# Tuning a minibinder against a thioesterase domain

A proline flanked by two arginines sat in a loop at the center of this binding site, a small nonpolar ring between long, positively charged side chains. The target was a thioesterase domain-containing protein from Pseudomonadota, possibly just one domain of it, and the binder was an 82-residue minibinder.

Target sequence: MDIPAGFEPATFTPGFLDHGGPYYLGAALDGVRVVGLAVCPHHINYQDAAHGGVISTFADVALSHAVYDAERPRLTPSTVTLTVNYLSAARLDDWLEARARIDRLGGRTAYCSGGIWRGEEQVATMSGVFAFKR

Starting binder: GRFEELADAFFALYDEAVRRKGGALTLDEARDVVRAFAKEVEDELDTPAADRLFDILSPVLFRSKEPLSSEEFRRQFRELAQ

Computed backbone of the complex, before any changes:
């Protein structure tokens, strides 16, 4: 699978995310870097679609990274709430982009929303609340 | 490469802050140095080299006890940069 120009492999903490990835970081869209996911065989559930949990993990990664990357030094977000609406299936070899927005960045809490896109088709909605330390 | 140049520049700034204070920094003071450096290099913040640098600097701050000397900051930095 060819990775679009402008995306580089993301260096996230090894462990659980090794199974959810590979993830990529791209240029900012409206001030928030886009996170990419290449849908691989290990993401696929039966019926040739990515498991809903793969999409949920990707959403959580993208929203929390928006908070992590909002300041320097980086914030340390923990997920409080995550809501995902699965609008259409993601399939093997799809290139997905999670486009997040920080709706509000408070002193200890961030509210985020966005979507997951395959090209111009939105495959999921996402929103979340994150607690963080500075 | 560029990562090493950025690291050297950061630690030059950190060394100067320690010198001006006359001793190791509190964690708040160390965060201020990181913030100041981020502003200094704001044109390249979204590059791979800058990403790597700030991905290392932040865990050092999260883990460290104050006061944080230049020597101790470098030691932890080198460990994480491996």
């Amino acid at each position: 699978m060819d990775i679009p120009a402008g995306f580089e492999p993301a260096t996230f903490t090894p462990g659980f995310l090794d199974h959810g990835g590979p993830y990529y970081l791209g240029a900012a869209l409206d001030g928030v870097r886009v996170v990419g996911l290449a849908v691989c065989p290990h993401h696929i559930n039966y019926q040739d679609a990515a498991h809903g949990g793969v999409i949920s993990t990707f959403a959580d990664v993208a929203l929390s990274h928006a908070v992590y990357d909002a300041e320097r030094p980086r914030l340390t977000p923990s997920t409080v709430t995550l809501t995902v609406n699965y609008l259409s299936a993601a399939r093997l070899d799809d290139w997905l982009e999670a486009r997040a927005r920080i709706d509000r960045l408070g002193g200890r809490t961030a509210y985020c929303s966005g979507g997951i896109w395959r090209g111009e088709e939105q495959v999921a909605t996402m929103s979340g609340v994150f607690a963080f330390k500075r | 490469g560029r990562f090493e140049e950025l690291a050297d520049a950061f630690f030059a700034l950190y060394d100067e802050a320690v010198r001006r204070k006359g001793g190791a920094l509190t964690l708040d003071e160390a965060r201020d140095v990181v913030r100041a450096f981020a502003k200094e290099v704001e044109d390249e913040l979204d590059t791979p080299a800058a990403d790597r640098l700030f991905d290392i600097l932040s865990p050092v701050l999260f883990r460290s006890k104050e006061p944080l000397s230049s020597e101790e900051f470098r030691r932890q930095f080198r460990e994480l940069a491996q």

Every structure and every effect on binding described here came from computation, with nothing measured at the bench.

In the starting model, the binder's Arg31, Val34 and Leu61 gathered around that proline, Pro73, while its Ala38 and Phe54 lay against target Arg72. Binder Asp51 and Asp55 supplied negative charge to the target's Arg74. Each variant was made from the best design so far, called the parent, and compared with it.

1. V34L/F54E/D55I sent computed binding sharply down. In the parent, Val34 on helix 2 touched target Pro73. On helix 3, Phe54 rested on target Arg72, and Asp55 hydrogen-bonded to target Tyr68 and formed a salt bridge with Arg74. The variant could not be placed reliably. Isoleucine cannot make aspartate's polar bonds, but any of the three swaps could have contributed.

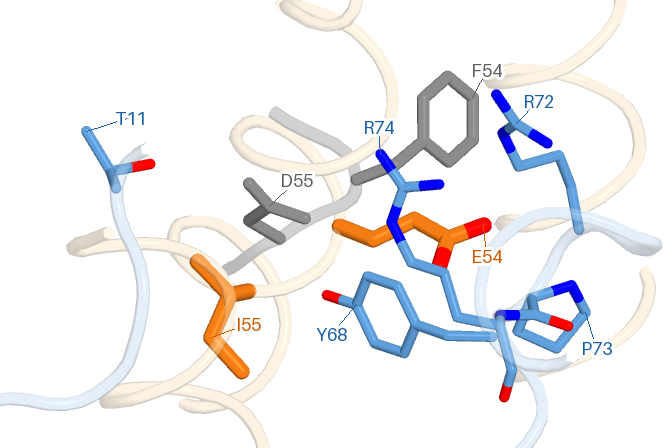
D55I and F54E overlaid on the parent's pose near target Tyr68, Arg72 and Arg74, with old side chains in gray, new ones in orange and target residues in blue. The close-ups each come from a single predicted structure, whose polar contacts are dashed; the text goes by what most predictions agree on, which may be fewer bonds.

2. With R31K, predicted binding was much stronger, and this variant became the parent. The lysine on helix 2 kept the arginine's positive charge and its contact with target Pro73, and added a hydrogen bond to the backbone of target Arg134. Its smaller tip may have fitted there more easily than arginine's broad one.

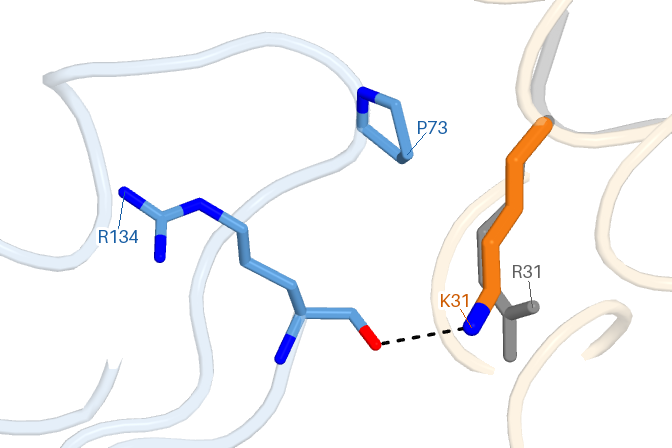
R31K beside target Pro73 and Arg134.

3. D51L made the design far less likely to bind, by the model. Asp51 on helix 3 had formed salt bridges with target Arg33 and Arg74, despite lying near the target's negatively charged Asp69. With leucine, no dependable complex emerged. A nonpolar side chain probably left those arginines short of a partner.

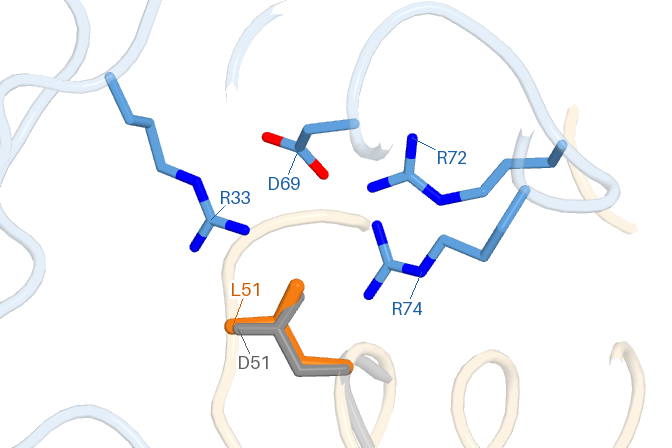
D51L overlaid on the parent's pose among target Arg33, Asp69, Arg72 and Arg74.

4. After L45A, computed binding stayed about level, and the parent was kept. Leu45, in a binder loop, only grazed target Arg72, as did alanine. Trimming a side chain tests what its atoms contribute, and these apparently contributed little.

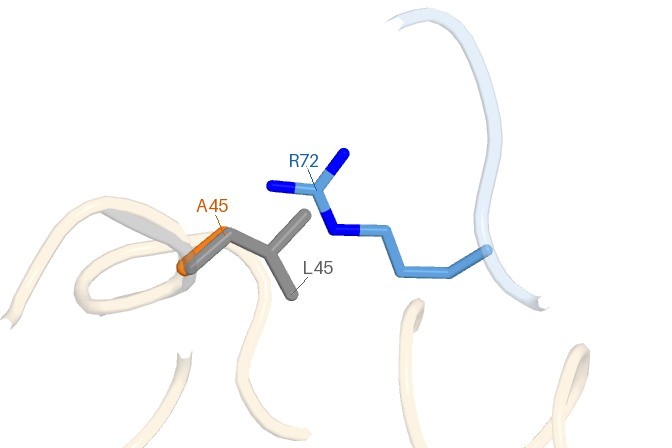
L45A near target Arg72.

5. Predicted binding was far weaker for D46F/F54I/F62H. The parent's loop residue Asp46 had made salt bridges with target Arg33 and Arg72, plus a backbone hydrogen bond to Arg33. On helix 3, Phe54 and Phe62 had leaned on target Arg72 and Thr76, respectively. The variant's placement was uncertain, and the loss of the acid could not be separated from the changes to the rings.

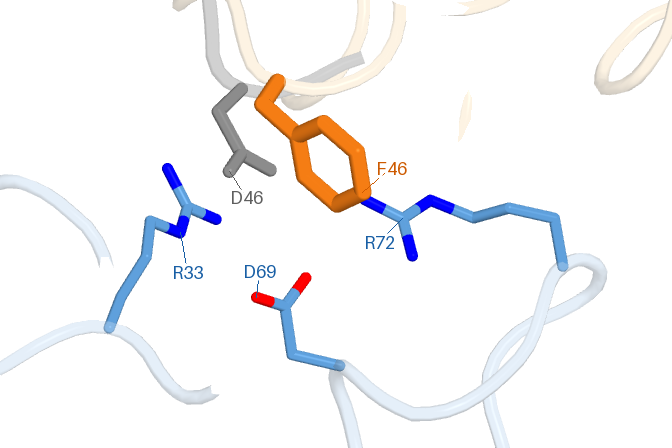
D46F overlaid on the parent's pose near target Arg33, Asp69 and Arg72.

6. L45W left predicted binding essentially unchanged and was not carried forward. Tryptophan settled against target Arg72, which leucine had only brushed, but binder Lys31 lost its packing with target Pro73. The gain and the loss may have cancelled, or position 45 may simply have mattered little, as alanine suggested.

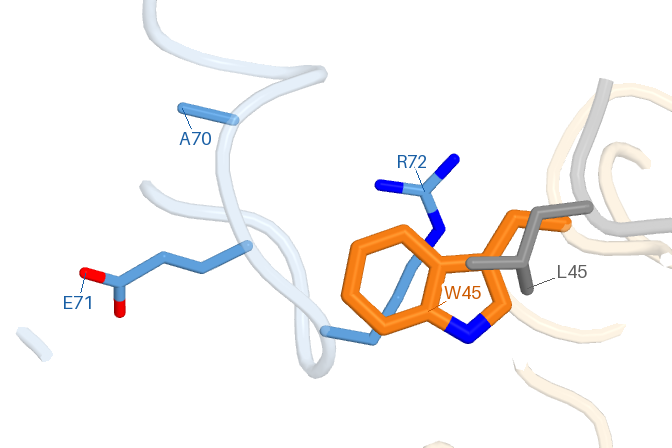
L45W beside target Ala70, Glu71 and Arg72.

7. Computed binding went far down with D51Y. Tyrosine reached target Leu25, Arg33, His65 and Arg74 and hydrogen-bonded to His65, while binder Arg35 gained contact with target Pro73. However, Asp51's salt bridges were gone, and binder Asp46 lost its packing with target Arg33 and its salt bridge with Arg72. The new contacts seemed a poor substitute for charge pairing.

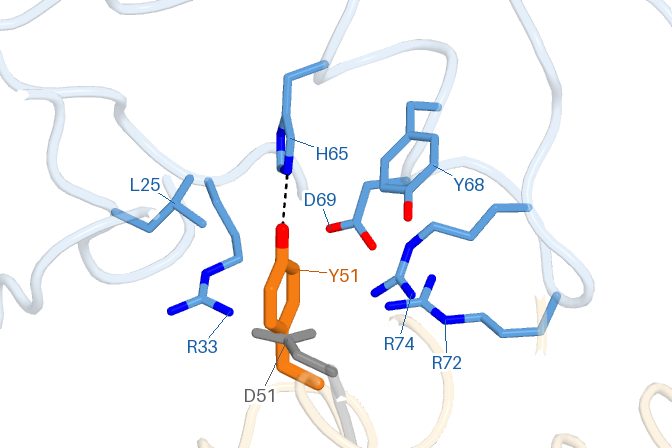
D51Y among target Leu25, Arg33, His65 and Arg74.

8. F54V gave much weaker predicted binding. Phe54 had lain against target Arg72, and with valine the model found no convincing arrangement. An aromatic ring offers arginine a broad, flat surface, which a short, branched side chain probably could not replace. Valine is also less comfortable in a helix.

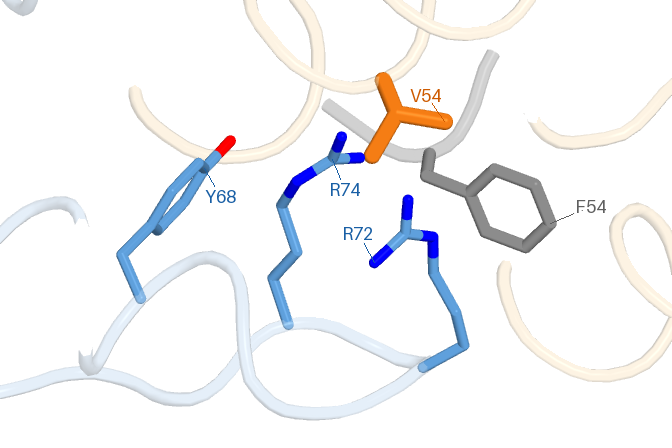
F54V near target Tyr68, Arg72 and Arg74.

9. By the model, V34M/D55Y was much less likely to bind. It lengthened the side chain facing target Pro73 and removed the acid that had engaged target Tyr68 and Arg74. No trustworthy pose remained. Crowding and lost charge were both plausible causes, and the paired swaps left the question open.

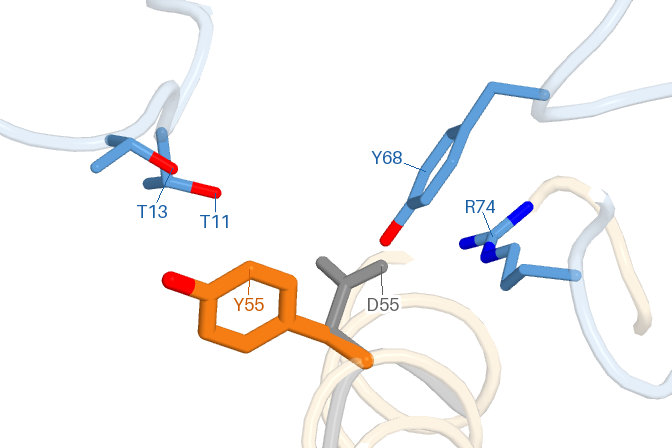
D55Y overlaid on the parent's pose near target Thr11, Thr13, Tyr68 and Arg74.

10. D51Q drove computed binding steeply down. Glutamine can form hydrogen bonds, but it is neutral and longer than aspartate, and the binder no longer docked with any certainty. Polarity alone appeared insufficient to replace the salt bridges with target Arg33 and Arg74.

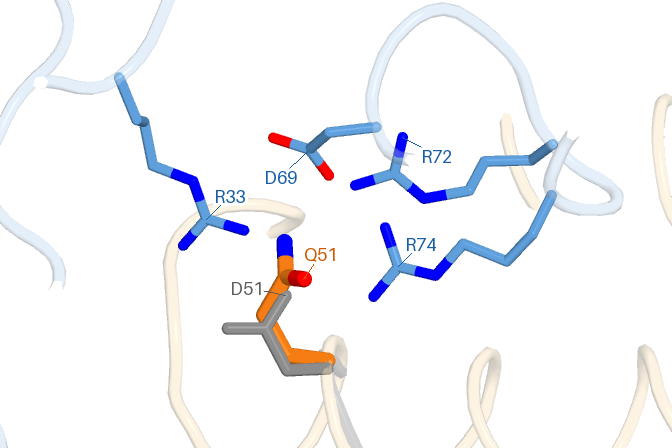
D51Q overlaid on the parent's pose among target Arg33, Asp69, Arg72 and Arg74.

11. For D51N, predicted binding was weaker, though by less than for the other swaps at this position. Asparagine, nearly aspartate's shape without its charge, hydrogen-bonded to target Arg72 and Arg74. The salt bridges from position 51 disappeared, and binder Asp46 lost its packing and backbone hydrogen bond with target Arg33. Taken together, the swaps here suggested that a compact polar shape helped, but negative charge was needed too.

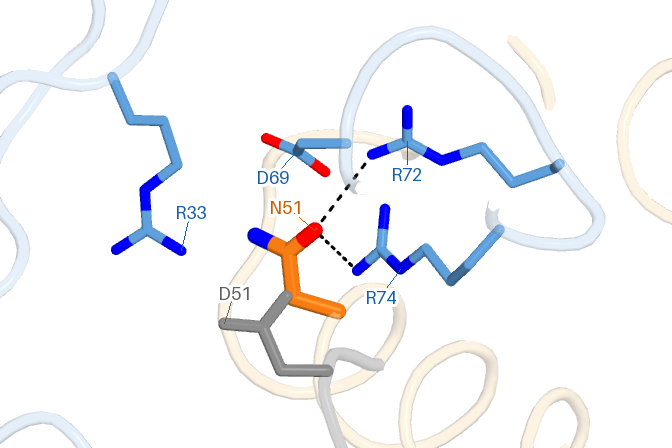
D51N among target Arg33, Asp69, Arg72 and Arg74.

12. S58L brought a large drop in computed binding. Ser58 on helix 3 had nestled against target Arg74 and hydrogen-bonded to its backbone. The leucine variant had no reliable placement. Leucine lacks the hydroxyl and was probably too bulky for such a close approach to the target's main chain.

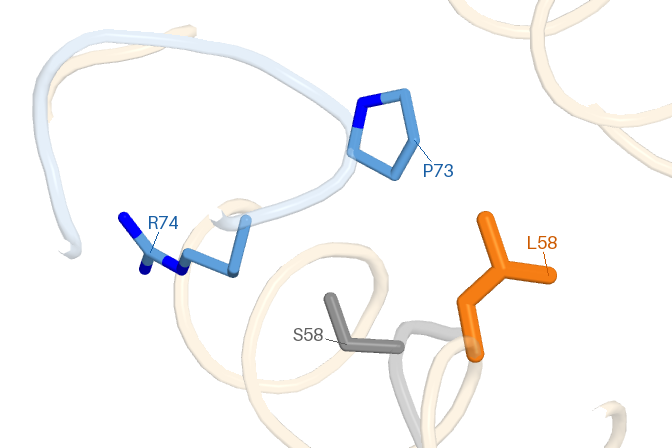
S58L overlaid on the parent's pose beside target Pro73 and Arg74.

13. With A38V/L61D, the model made binding far less likely. Ala38 on helix 2 had touched target Arg72, and Leu61 on helix 3 had covered target Pro73. Valine may have crowded the arginine, or aspartate may have been a poor neighbor for the nonpolar proline. Without a credible pose or separate swaps, neither could be singled out.

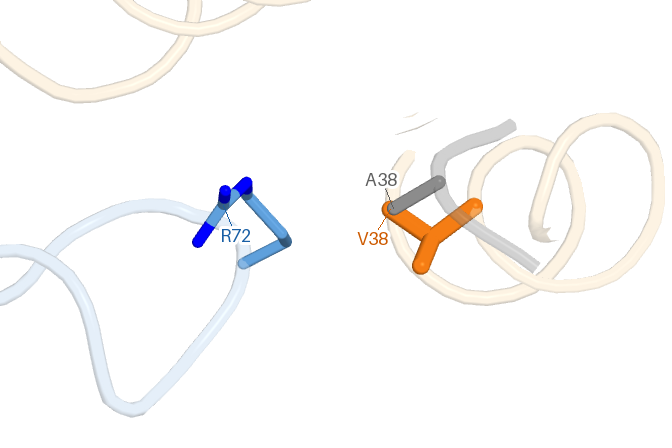
A38V beside target Arg72.

14. With L45K/F62L, computed binding went up, making this the new parent. Leu62 kept the contact that phenylalanine had made with target Thr76. Lys45 put a positive charge near target Arg72, where leucine had made only glancing contact, and like charges normally repel. The contacts did not explain the gain, and neither swap was tested alone.

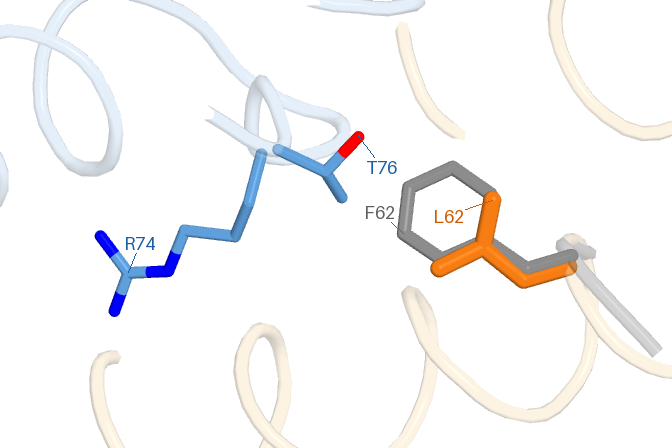
F62L near target Arg74 and Thr76.

15. K45Q/D55Q made predicted binding much weaker. The swaps removed the positive charge near target Arg72, but also the acid that had bonded with target Tyr68 and Arg74, and the complex became poorly defined. Because position 45 had tolerated varied side chains, losing Asp55 was the likelier cause, though that swap was not isolated.

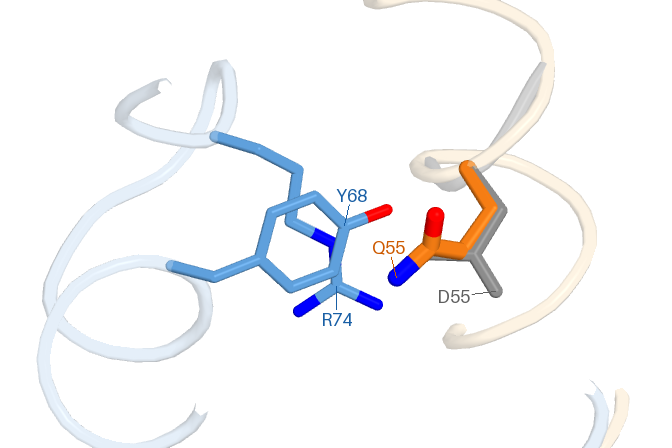
D55Q overlaid on the parent's pose beside target Tyr68 and Arg74.

16. Predicted binding was stronger with F54Y/P59L/S64A, and all three swaps were kept. Tyr54 preserved an aromatic ring against target Arg72. Binder positions 59, in helix 3, and 64, in a loop, had no consistent target contact before or after. Replacing a proline may have steadied the helix, but the gain could be assigned only to the combination.

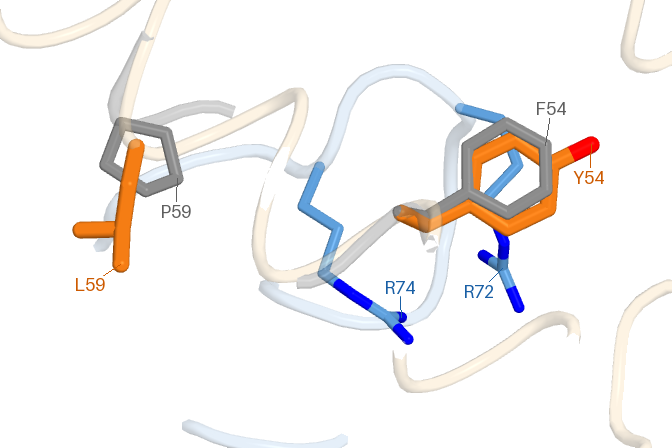
F54Y and P59L shown with target Arg72 and Arg74.

The best design overall was variant 16, carrying R31K/L45K/F54Y/P59L/F62L/S64A. Its predicted binding was far stronger than the starting binder's, and its interface was modelled with confidence.

Final binder: GRFEELADAFFALYDEAVRRKGGALTLDEAKDVVRAFAKEVEDEKDTPAADRLYDILSLVLLRAKEPLSSEEFRRQFRELAQ

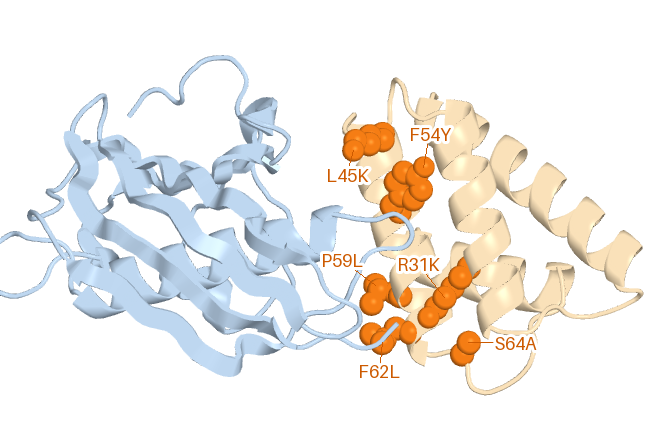
The final complex, with the target in pale blue, the binder in pale orange and side chains that differ from the start as orange spheres.

The predictions favored a binder that met the target's arginines with acids. The clearest case was binder Asp51, paired with target Arg33 and Arg74, where every replacement lowered computed binding. Binder Asp46, facing Arg33 and Arg72, and Asp55, facing Tyr68 and Arg74, also looked worth keeping, although they were changed only alongside other residues.

Around those charges, the model favored an aromatic ring at binder position 54 against target Arg72, and a small hydrogen-bonding serine at 58 against the backbone of target Arg74. Lysine was preferred to arginine at binder position 31, though its hydrogen bond to target Arg134 was not among the final contacts. The binder's nonpolar Val34 and Leu61 stayed on target Pro73, and its small Ala38 on target Arg72, while position 45 offered room to experiment. By these predictions, the things to avoid were neutralizing the acids, shrinking the ring at 54, adding bulk at 58, and trading salt bridges for a larger patch of contact.